Side-chain swaps in an antibody against a fungal carrier domain

A small protein surface that mixes charged side chains, nonpolar patches and exposed loop backbone poses an awkward chemical problem. A binder must displace water to pack against it, and each polar group it buries then needs a new partner. The target here is such a protein, the carrier domain of beauvericin nonribosomal cyclodepsipeptide synthetase from Beauveria bassiana. All structures and binding outcomes below are computed, and none comes from an assay.

Target sequence: TLETGPEARLKEVWLQSFNLEPASPKCGASFFELGGDSITAIKMVNMARAAGLELKVSDIFQNPTLARLQAVMSGDS

Starting antibody Fv: VH: QVQLVQSGAEVKKPGASVKVSCKGSGYTFEYYYIHWVRQAPGQRLEWIGEILPFNGNIKYNQKFKGRVTLTVDISASTAYMELSSLRSEDTAVYYCARDDELPGNYLTLNIWGQGTLVTVSS VL: DVVMTQSPLSLPVTPGEPASISCRSSQSLRLSEDNNLLNWYLQKPGQSPQLLIYGASNRASGVPDRFSGSGSGTDFTLKISRVEAEDVGVYYCMQARHRPWTFGQGTKVEIK

Co-folded model of the target and the binder:
């Protein structure tokens, strides 16, 4: 985990949440297209916290693709 | 196939408003951001803002804040951009564009509407 | 706002010859070690922009392999290994790392 920055740790959370392989074309799909809902978002928040990330449910719903969510975690304004 | 189809050209007088529509098809409209970009004659492309139809989340380029309003009608799969207090320098082609499902976790505009020419003249 | 600077702004080429376009940003476009939010578009005369390269180096679907992108951080390059007549138009780089998203001035590629 520490060989990777917050962006890589968030990617791992995303992949696990949707049972995706790292090279999957679906990795870039919307949280909603992948079947995400409030329960998924809460689970993601808990996994992110375990990975040392501060993630909120609202972050996910406002930034529903991995790239957008990574940008938020990196301080994008 | 994923498509964005925009409303037709508009001619407006200074001080008026214009509302451009952008109808999406071939995908679940509410799940993806719609962006608006304009291009004045002979000039670079300029990002106006974005809206996520699912929850109405919006970000504007500060340059346009106060004059631009982005809205959606989910039941019609249509996004709208309204620009008020028009000036001659607002003459441009206005595009809508959507994020695409690209491998590798990228922020990009892969699907574009055909553009809507808005001409502001006395 | 992040300033995107392209060079050259005009690029006349002979068909079959290579072309290279530079794009520099005033701030880093890195999202992560291997991911830079820099995209390249081609706007052919009378058309909407079309995506060529995303994430600095990935070709969009249907884009010929004569197009390649490279670079990281603040310095990026688009190369066309052999320019064809259909490649004429204005090329733009765009950054999606920082709001507002901003475009370069454009590089007009034309056949001489």
């Amino acid at each position: 985990t520490l060989e990777t920055g917050p962006e890589a740790r968030l990617k791992e959370v995303w992949l696990q949440s949707f049972n995706l392989e790292p090279a999957s074309p679906k990795c870039g799909a919307s949280f909603f297209e992948l079947g995400g809902d409030s329960i998924t978002a809460i689970k993601m928040v808990n996994m992110a916290r375990a990975a040392g990330l501060e993630l909120k449910v609202s972050d996910i719903f406002q930034n529903p693709t991995l790239a957008r969510l990574q940008a938020v975690m990196s301080g994008d304004s | 196939q994923v498509q964005l189809v925009q409303s037709g050209a508009e001619v407006k007088k200074p001080g008026a408003s214009v509302k451009v529509s952008c109808k999406g098809s071939g995908y679940t409209f509410e799940y993806y951001y719609i962006h608006w970009v304009r291009q004045a004659p002979g000039q670079r492309l300029e990002w106006i803002g974005e809206i996520l139809p699912f929850n109405g989340n919006i970000k504007y380029n500060q340059k346009f804040k106060g004059r631009v309003t982005l809205t959606v009608d989910i039941s019609a799969s249509t996004a709208y951009m309204e620009l008020s207090s028009l000036r001659s320098e607002d003459t441009a082609v206005y595009y809508c564009a959507r994020d695409d499902e690209l491998p590798g976790n990228y922020l990009t505009l892969n699907i574009w509407g055909q553009g809507t020419l808005v001409t502001v003249s006395s | 706002d992040v300033v995107m600077t392209q060079s050259p702004l005009s690029l006349p080429v002979t068909p079959g010859e290579p072309a290279s376009i530079s794009c520099r940003s005033s701030q880093s476009l890195r999202l992560s070690e291997d991911n830079n939010l820099l995209n390249w578009y081609l706007q052919k005369p009378g058309q909407s922009p079309q995506l060529l390269i995303y994430g600095a180096s990935n070709r969009a679907s249907g884009v010929p392999d004569r197009f390649s992108g490279s670079g990281s951080g603040t310095d990026f390059t688009l190369k066309i290994s052999r320019v064809e007549a259909e490649d004429v138009g204005v090329y733009y780089c765009m950054q999606a790392r920082h709001r507002p998203w901003t475009f370069g001035q454009g590089t007009k590629v034309e056949i001489k």

Numbering is sequential along each chain. Binder residues are marked VH or VL, and unmarked residues belong to the target. Each step alters the incumbent, the best design so far, and swaps carry forward only when their variant replaces it. The starting design cannot be placed reliably on the target.

In step 1, VL L31W is likely detrimental to binding, relative to the incumbent. A bulky indole replaces leucine in CDR-L1, but neither form has a trustworthy pose, so contacts cannot explain the loss. The starting design stays.

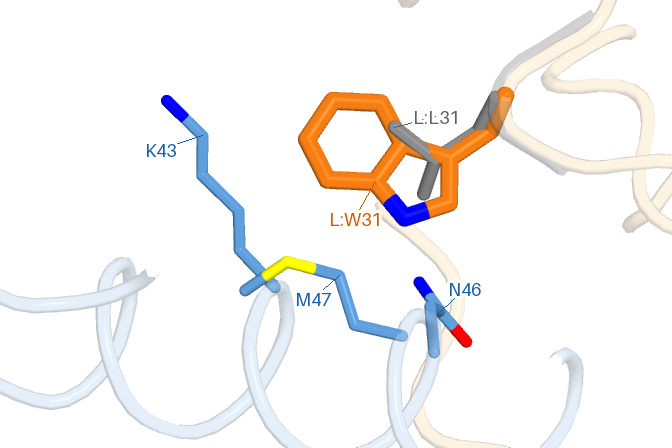
VL L31W with target K43, N46 and M47, the old binder laid onto the new pose; close-ups show the old side chain gray, the new one orange and target residues blue. The close-ups each come from a single predicted structure, whose polar contacts are dashed; the text counts only contacts that most of the models share.

In step 2, introducing VH T28K and VH L107H decreases predicted affinity. CDR-H1 gains a positive charge, and CDR-H3 trades an aliphatic side chain for a polar ring. The pose remains uncertain, neither swap can be singled out, and both are dropped.

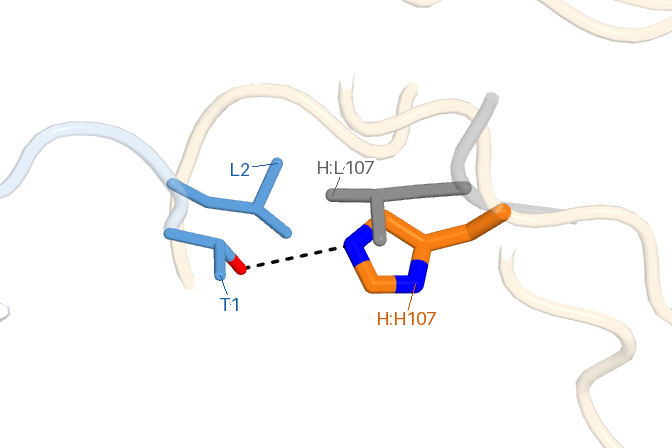
VH L107H with target T1 and L2, the old binder laid onto the new pose.

Here is what VH T28N and VL W101S do in step 3: they lower predicted affinity. The first is a modest polar change, while the second removes a large aromatic ring from CDR-L3. Without a dependable pose the cause stays open, and the starting design holds.

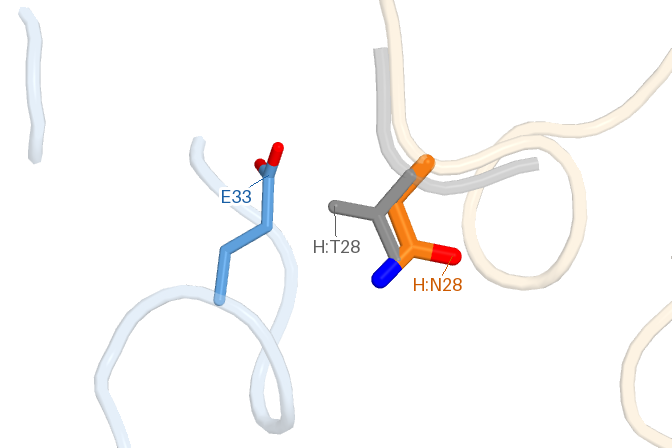
VH T28N with target E33.

In step 4, the VH D99E form is predicted to perform better against the target than the incumbent. A credible pose now emerges, in which this CDR-H3 glutamate lies against R68 and forms a salt bridge with it. Aspartate has the same charge, so the gain plausibly comes from the reach of an extra methylene. This variant becomes the incumbent.

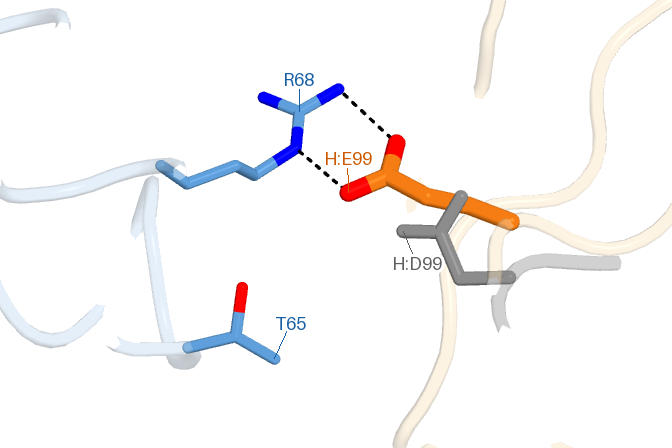
VH D99E with target T65 and R68.

Following VH Y33H and VH N105S in step 5, the antibody is expected to bind about as strongly as before. In CDR-H1, histidine still rests against R68 and hydrogen-bonds to it, whereas tyrosine bonds to the Q62 backbone. In CDR-H3, serine exchanges asparagine's contact with L66 for a hydrogen bond to Q70. Nearby, VH E101 loses its packing with G28 and L66 and its bond to the A67 backbone, and approaches the like-charged E33. Gains and losses may cancel, and the incumbent stays.

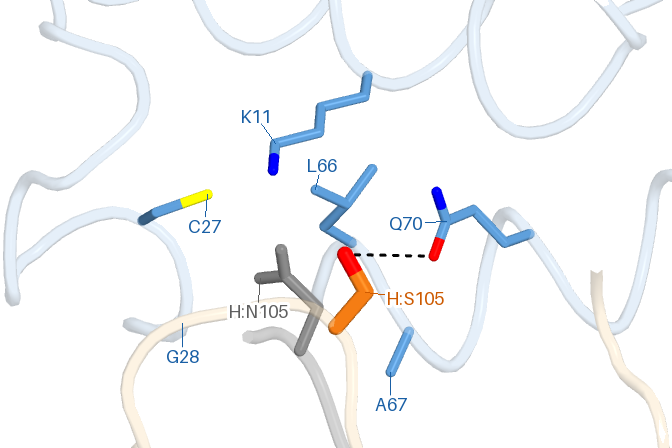
VH N105S with target K11, C27, G28, L66, A67 and Q70.

In step 6, VH L52V with VL S32H is likely very detrimental to binding. In the incumbent, the CDR-H2 leucine sits against P64 and the CDR-L1 serine against E7; the variant has no reliable pose. Valine may fall short of the proline, or histidine may crowd a space that suits serine. Neither is kept.

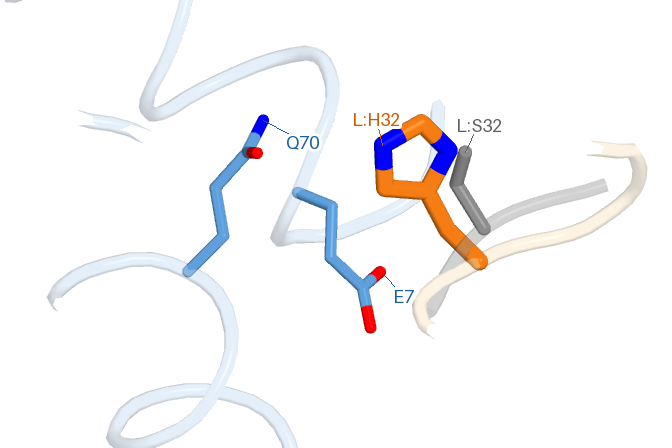
VL S32H with target E7 and Q70.

In step 7, introducing VH N105F and VL R30V increases predicted affinity. Where asparagine meets only L66, the phenyl ring nestles among K11, W14, L15, C27 and L66, a largely nonpolar patch to which lysine can lend its carbon chain. VL position 30, in CDR-L1, makes no lasting target contact in either form, while VL R99 gains contact with S77. Burying the ring is the likelier explanation, although the swaps are not tested separately. Both enter the incumbent.

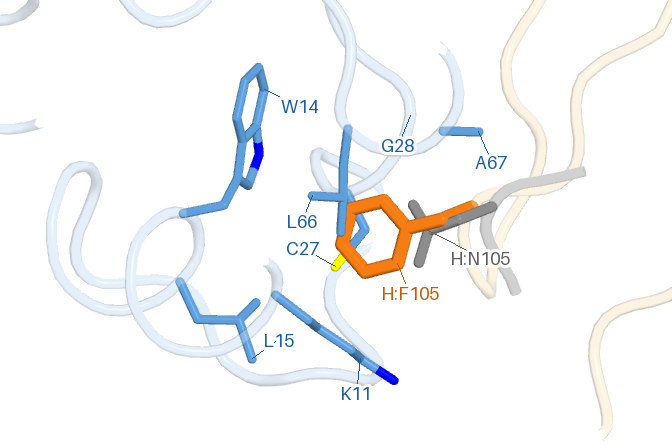
VH N105F with target K11, W14, L15, C27 and L66.

Here is what VL R99T does in step 8: it sharply lowers predicted affinity. The CDR-L3 arginine lies against S77, though close to the positive charge of R68, whereas threonine only grazes S77. Relieving charge repulsion ought to help, so the lost packing may matter, but the contacts hardly explain so large a fall. The incumbent stays.

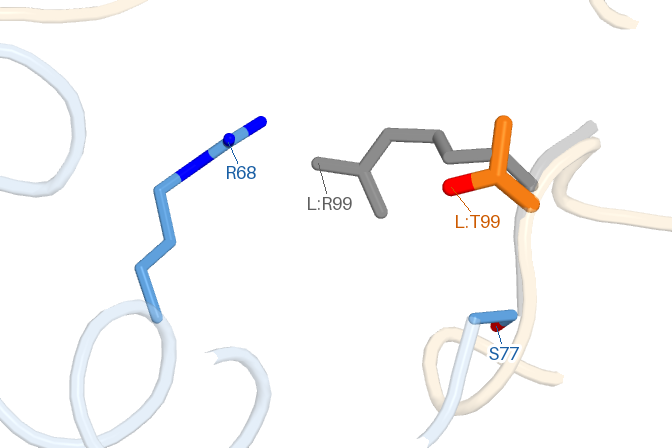
VL R99T with target R68 and S77.

In step 9, the form with VH Y33F and VL R99N is predicted to perform far worse than the incumbent. Phenylalanine stays against R68 but lacks the hydroxyl that bonds to the Q62 backbone, and asparagine, unlike arginine, scarcely reaches S77. VH Y31 loses its backbone hydrogen bond to S30, VH Y32 loses its packing there, and VH N57 trades packing against Q62 for a bond to its backbone. Either swap could be responsible, and both are dropped.

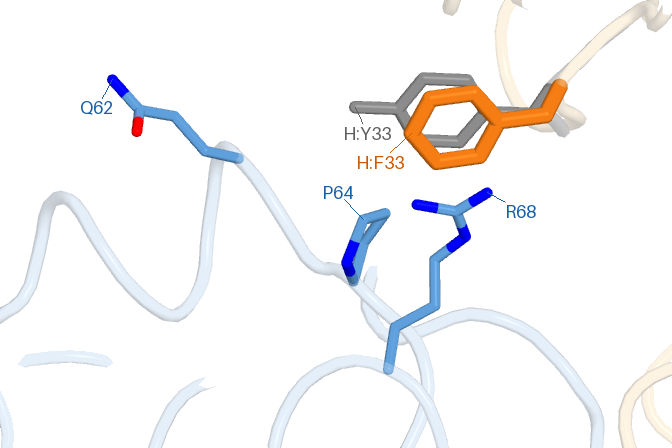
VH Y33F with target Q62, P64 and R68.

Following VH Y32Q in step 10, the antibody is expected to bind much more weakly. The CDR-H1 tyrosine rests on S30, and with glutamine the complex can no longer be modelled with confidence. A flexible amide may be a poor substitute for a flat ring that both touches the target and could brace its own loop. Tyrosine stays.

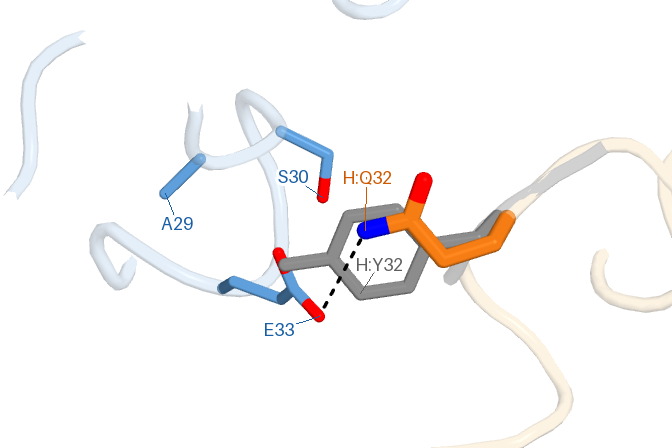
VH Y32Q with target A29, S30 and E33.

In step 11, VH T28D with VH F105N is likely to harm binding severely. Threonine only brushes E33, while phenylalanine covers the patch around W14 and L66; after the swaps, the pose is unreliable. Losing the ring would fit step 7, but an aspartate near E33 could also be repelled. The incumbent holds.

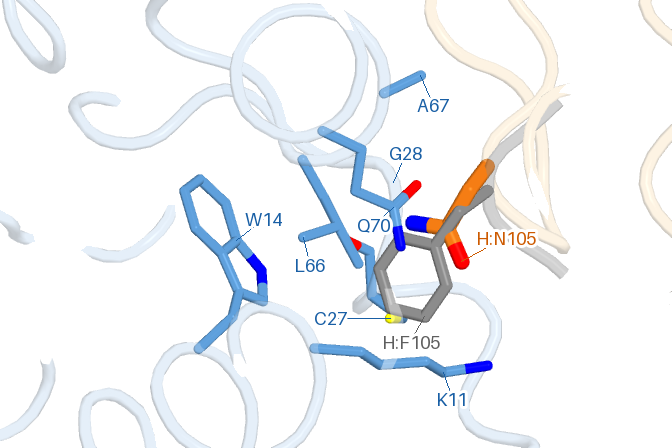
VH F105N with target K11, W14, C27, L66 and Q70.

In step 12, introducing VH F54I and VL R99T increases predicted affinity. In CDR-H2, isoleucine contacts F32 just as phenylalanine does. Threonine removes the positive charge near R68 and now hydrogen-bonds to the S77 backbone, while its own backbone bonds to D76. Alone, the same threonine fares far worse in step 8, so VH F54I makes the difference between those variants. It may let the antibody settle differently, though its contacts do not show how, and it is not tried alone. Both swaps carry forward.

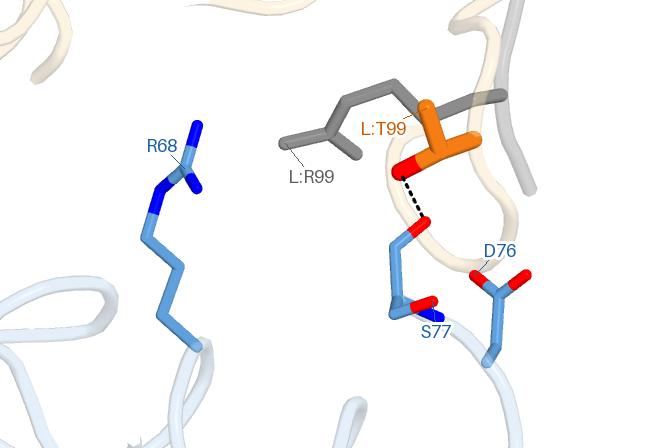
VL R99T with target R68, D76 and S77.

Here is what VH N55S and VL L31H do in step 13: they lower modelled affinity. The CDR-H2 asparagine bonds to the F61 backbone, whereas the shorter serine merely skims F61 and Q62. Histidine keeps leucine's contacts with A67, Q70 and A71 and adds hydrogen bonds to Q70 and the A67 backbone. Elsewhere, VH L52 gains contact with Q62, but VH Y32 loses a bond to the S30 backbone and VL H98 its packing against D76. The new bonds may not repay these losses and the cost of burying a polar ring. Neither swap is kept.

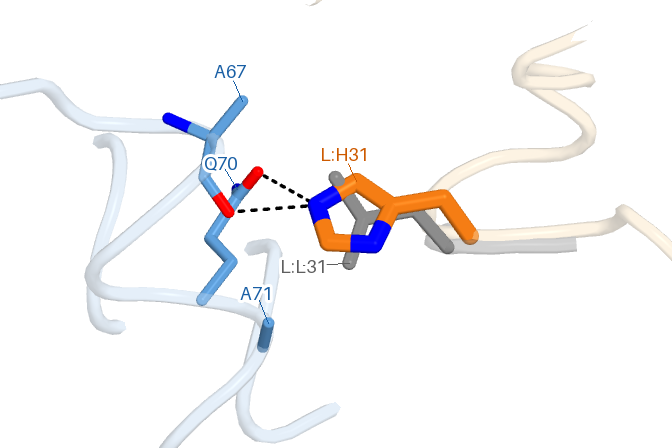
VL L31H with target A67, Q70 and A71.

In step 14, the VH E101F form is predicted to perform worse than the incumbent. The CDR-H3 glutamate fits against G28, T65 and A67, and hydrogen-bonds to T65 and the backbone of L66 and A67. A helix begins here, and its free amide groups suit a carboxylate. Phenylalanine touches G28 and A29 but cannot make those bonds, which probably explains the loss. VL L31 also loses contact with A67, and VL T99 its bond to S77. Glutamate stays.

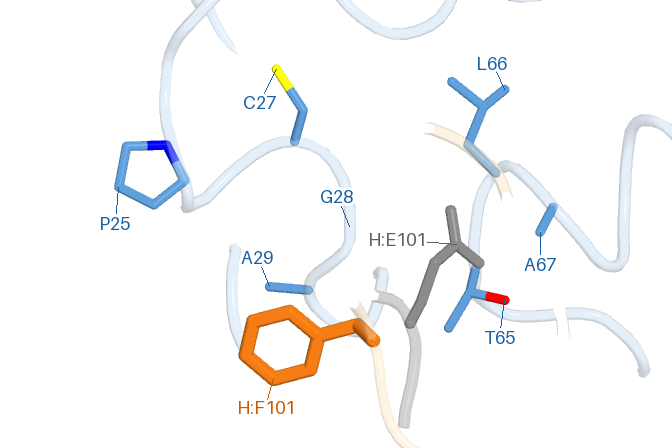
VH E101F with target G28, A29, T65, L66 and A67.

Following VL R97L and VL H98Y in step 15, the antibody is expected to bind far more weakly. In the incumbent's CDR-L3, arginine makes only glancing contact with A71, S74 and D76, while histidine lies against D76 and bonds to it through its own backbone. The variant has no dependable pose. Lost positive charge near D76 or the larger ring might unsettle the loop, and both swaps are dropped.

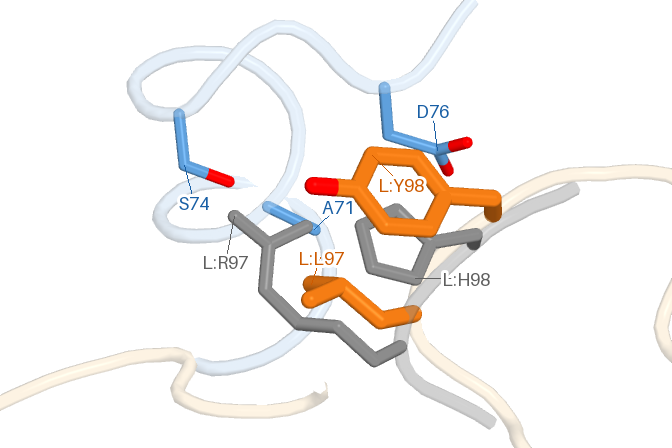
VL R97L and VL H98Y with target A71, S74 and D76.

The best design is the one from step 12, carrying VH F54I, VH D99E, VH N105F, VL R30V and VL R99T. It is predicted to bind far better than the start, with moderate confidence in its modelled interface.

Final sequence: VH: QVQLVQSGAEVKKPGASVKVSCKGSGYTFEYYYIHWVRQAPGQRLEWIGEILPINGNIKYNQKFKGRVTLTVDISASTAYMELSSLRSEDTAVYYCAREDELPGFYLTLNIWGQGTLVTVSS VL: DVVMTQSPLSLPVTPGEPASISCRSSQSLVLSEDNNLLNWYLQKPGQSPQLLIYGASNRASGVPDRFSGSGSGTDFTLKISRVEAEDVGVYYCMQARHTPWTFGQGTKVEIK

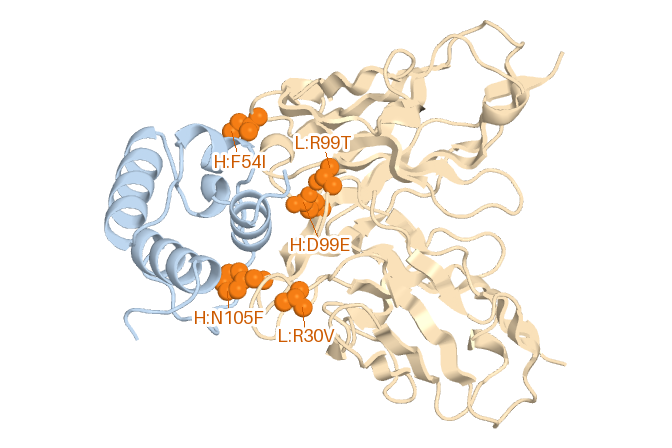
The whole final complex, with the target pale blue, the binder pale orange and side chains that differ from the start as orange spheres.

The predictions favor a binder that surrounds R68, with salt bridges from VH E50 and VH E99 and packing from VH Y33 and VH L107. They also favor a carboxylate at VH 101 for the start of the helix at L66, and an aromatic ring at VH 105 for the patch formed by K11, C27 and L66. Around this centre, the preferred design sets VH Y31 and VH Y32 against the stretch from S30 to E33. Aliphatic VH L52, VH I54 and VL L31 meet P64, F32 and the helix face around Q70, respectively. Polar VH N55 bonds to the F61 backbone, while VL H98 and VL T99 hold the tail at D76 and S77, the threonine being favored only alongside VH I54.

The predictions argue most directly against the shorter acid at VH 99, a nonpolar ring at VH 101, glutamine in place of the ring at VH 32 and, in the starting design, tryptophan at VL 31. Shortening VH 52 or VH 55 and enlarging VL 32 or VL 98 also look unfavorable, though that evidence comes only from paired swaps.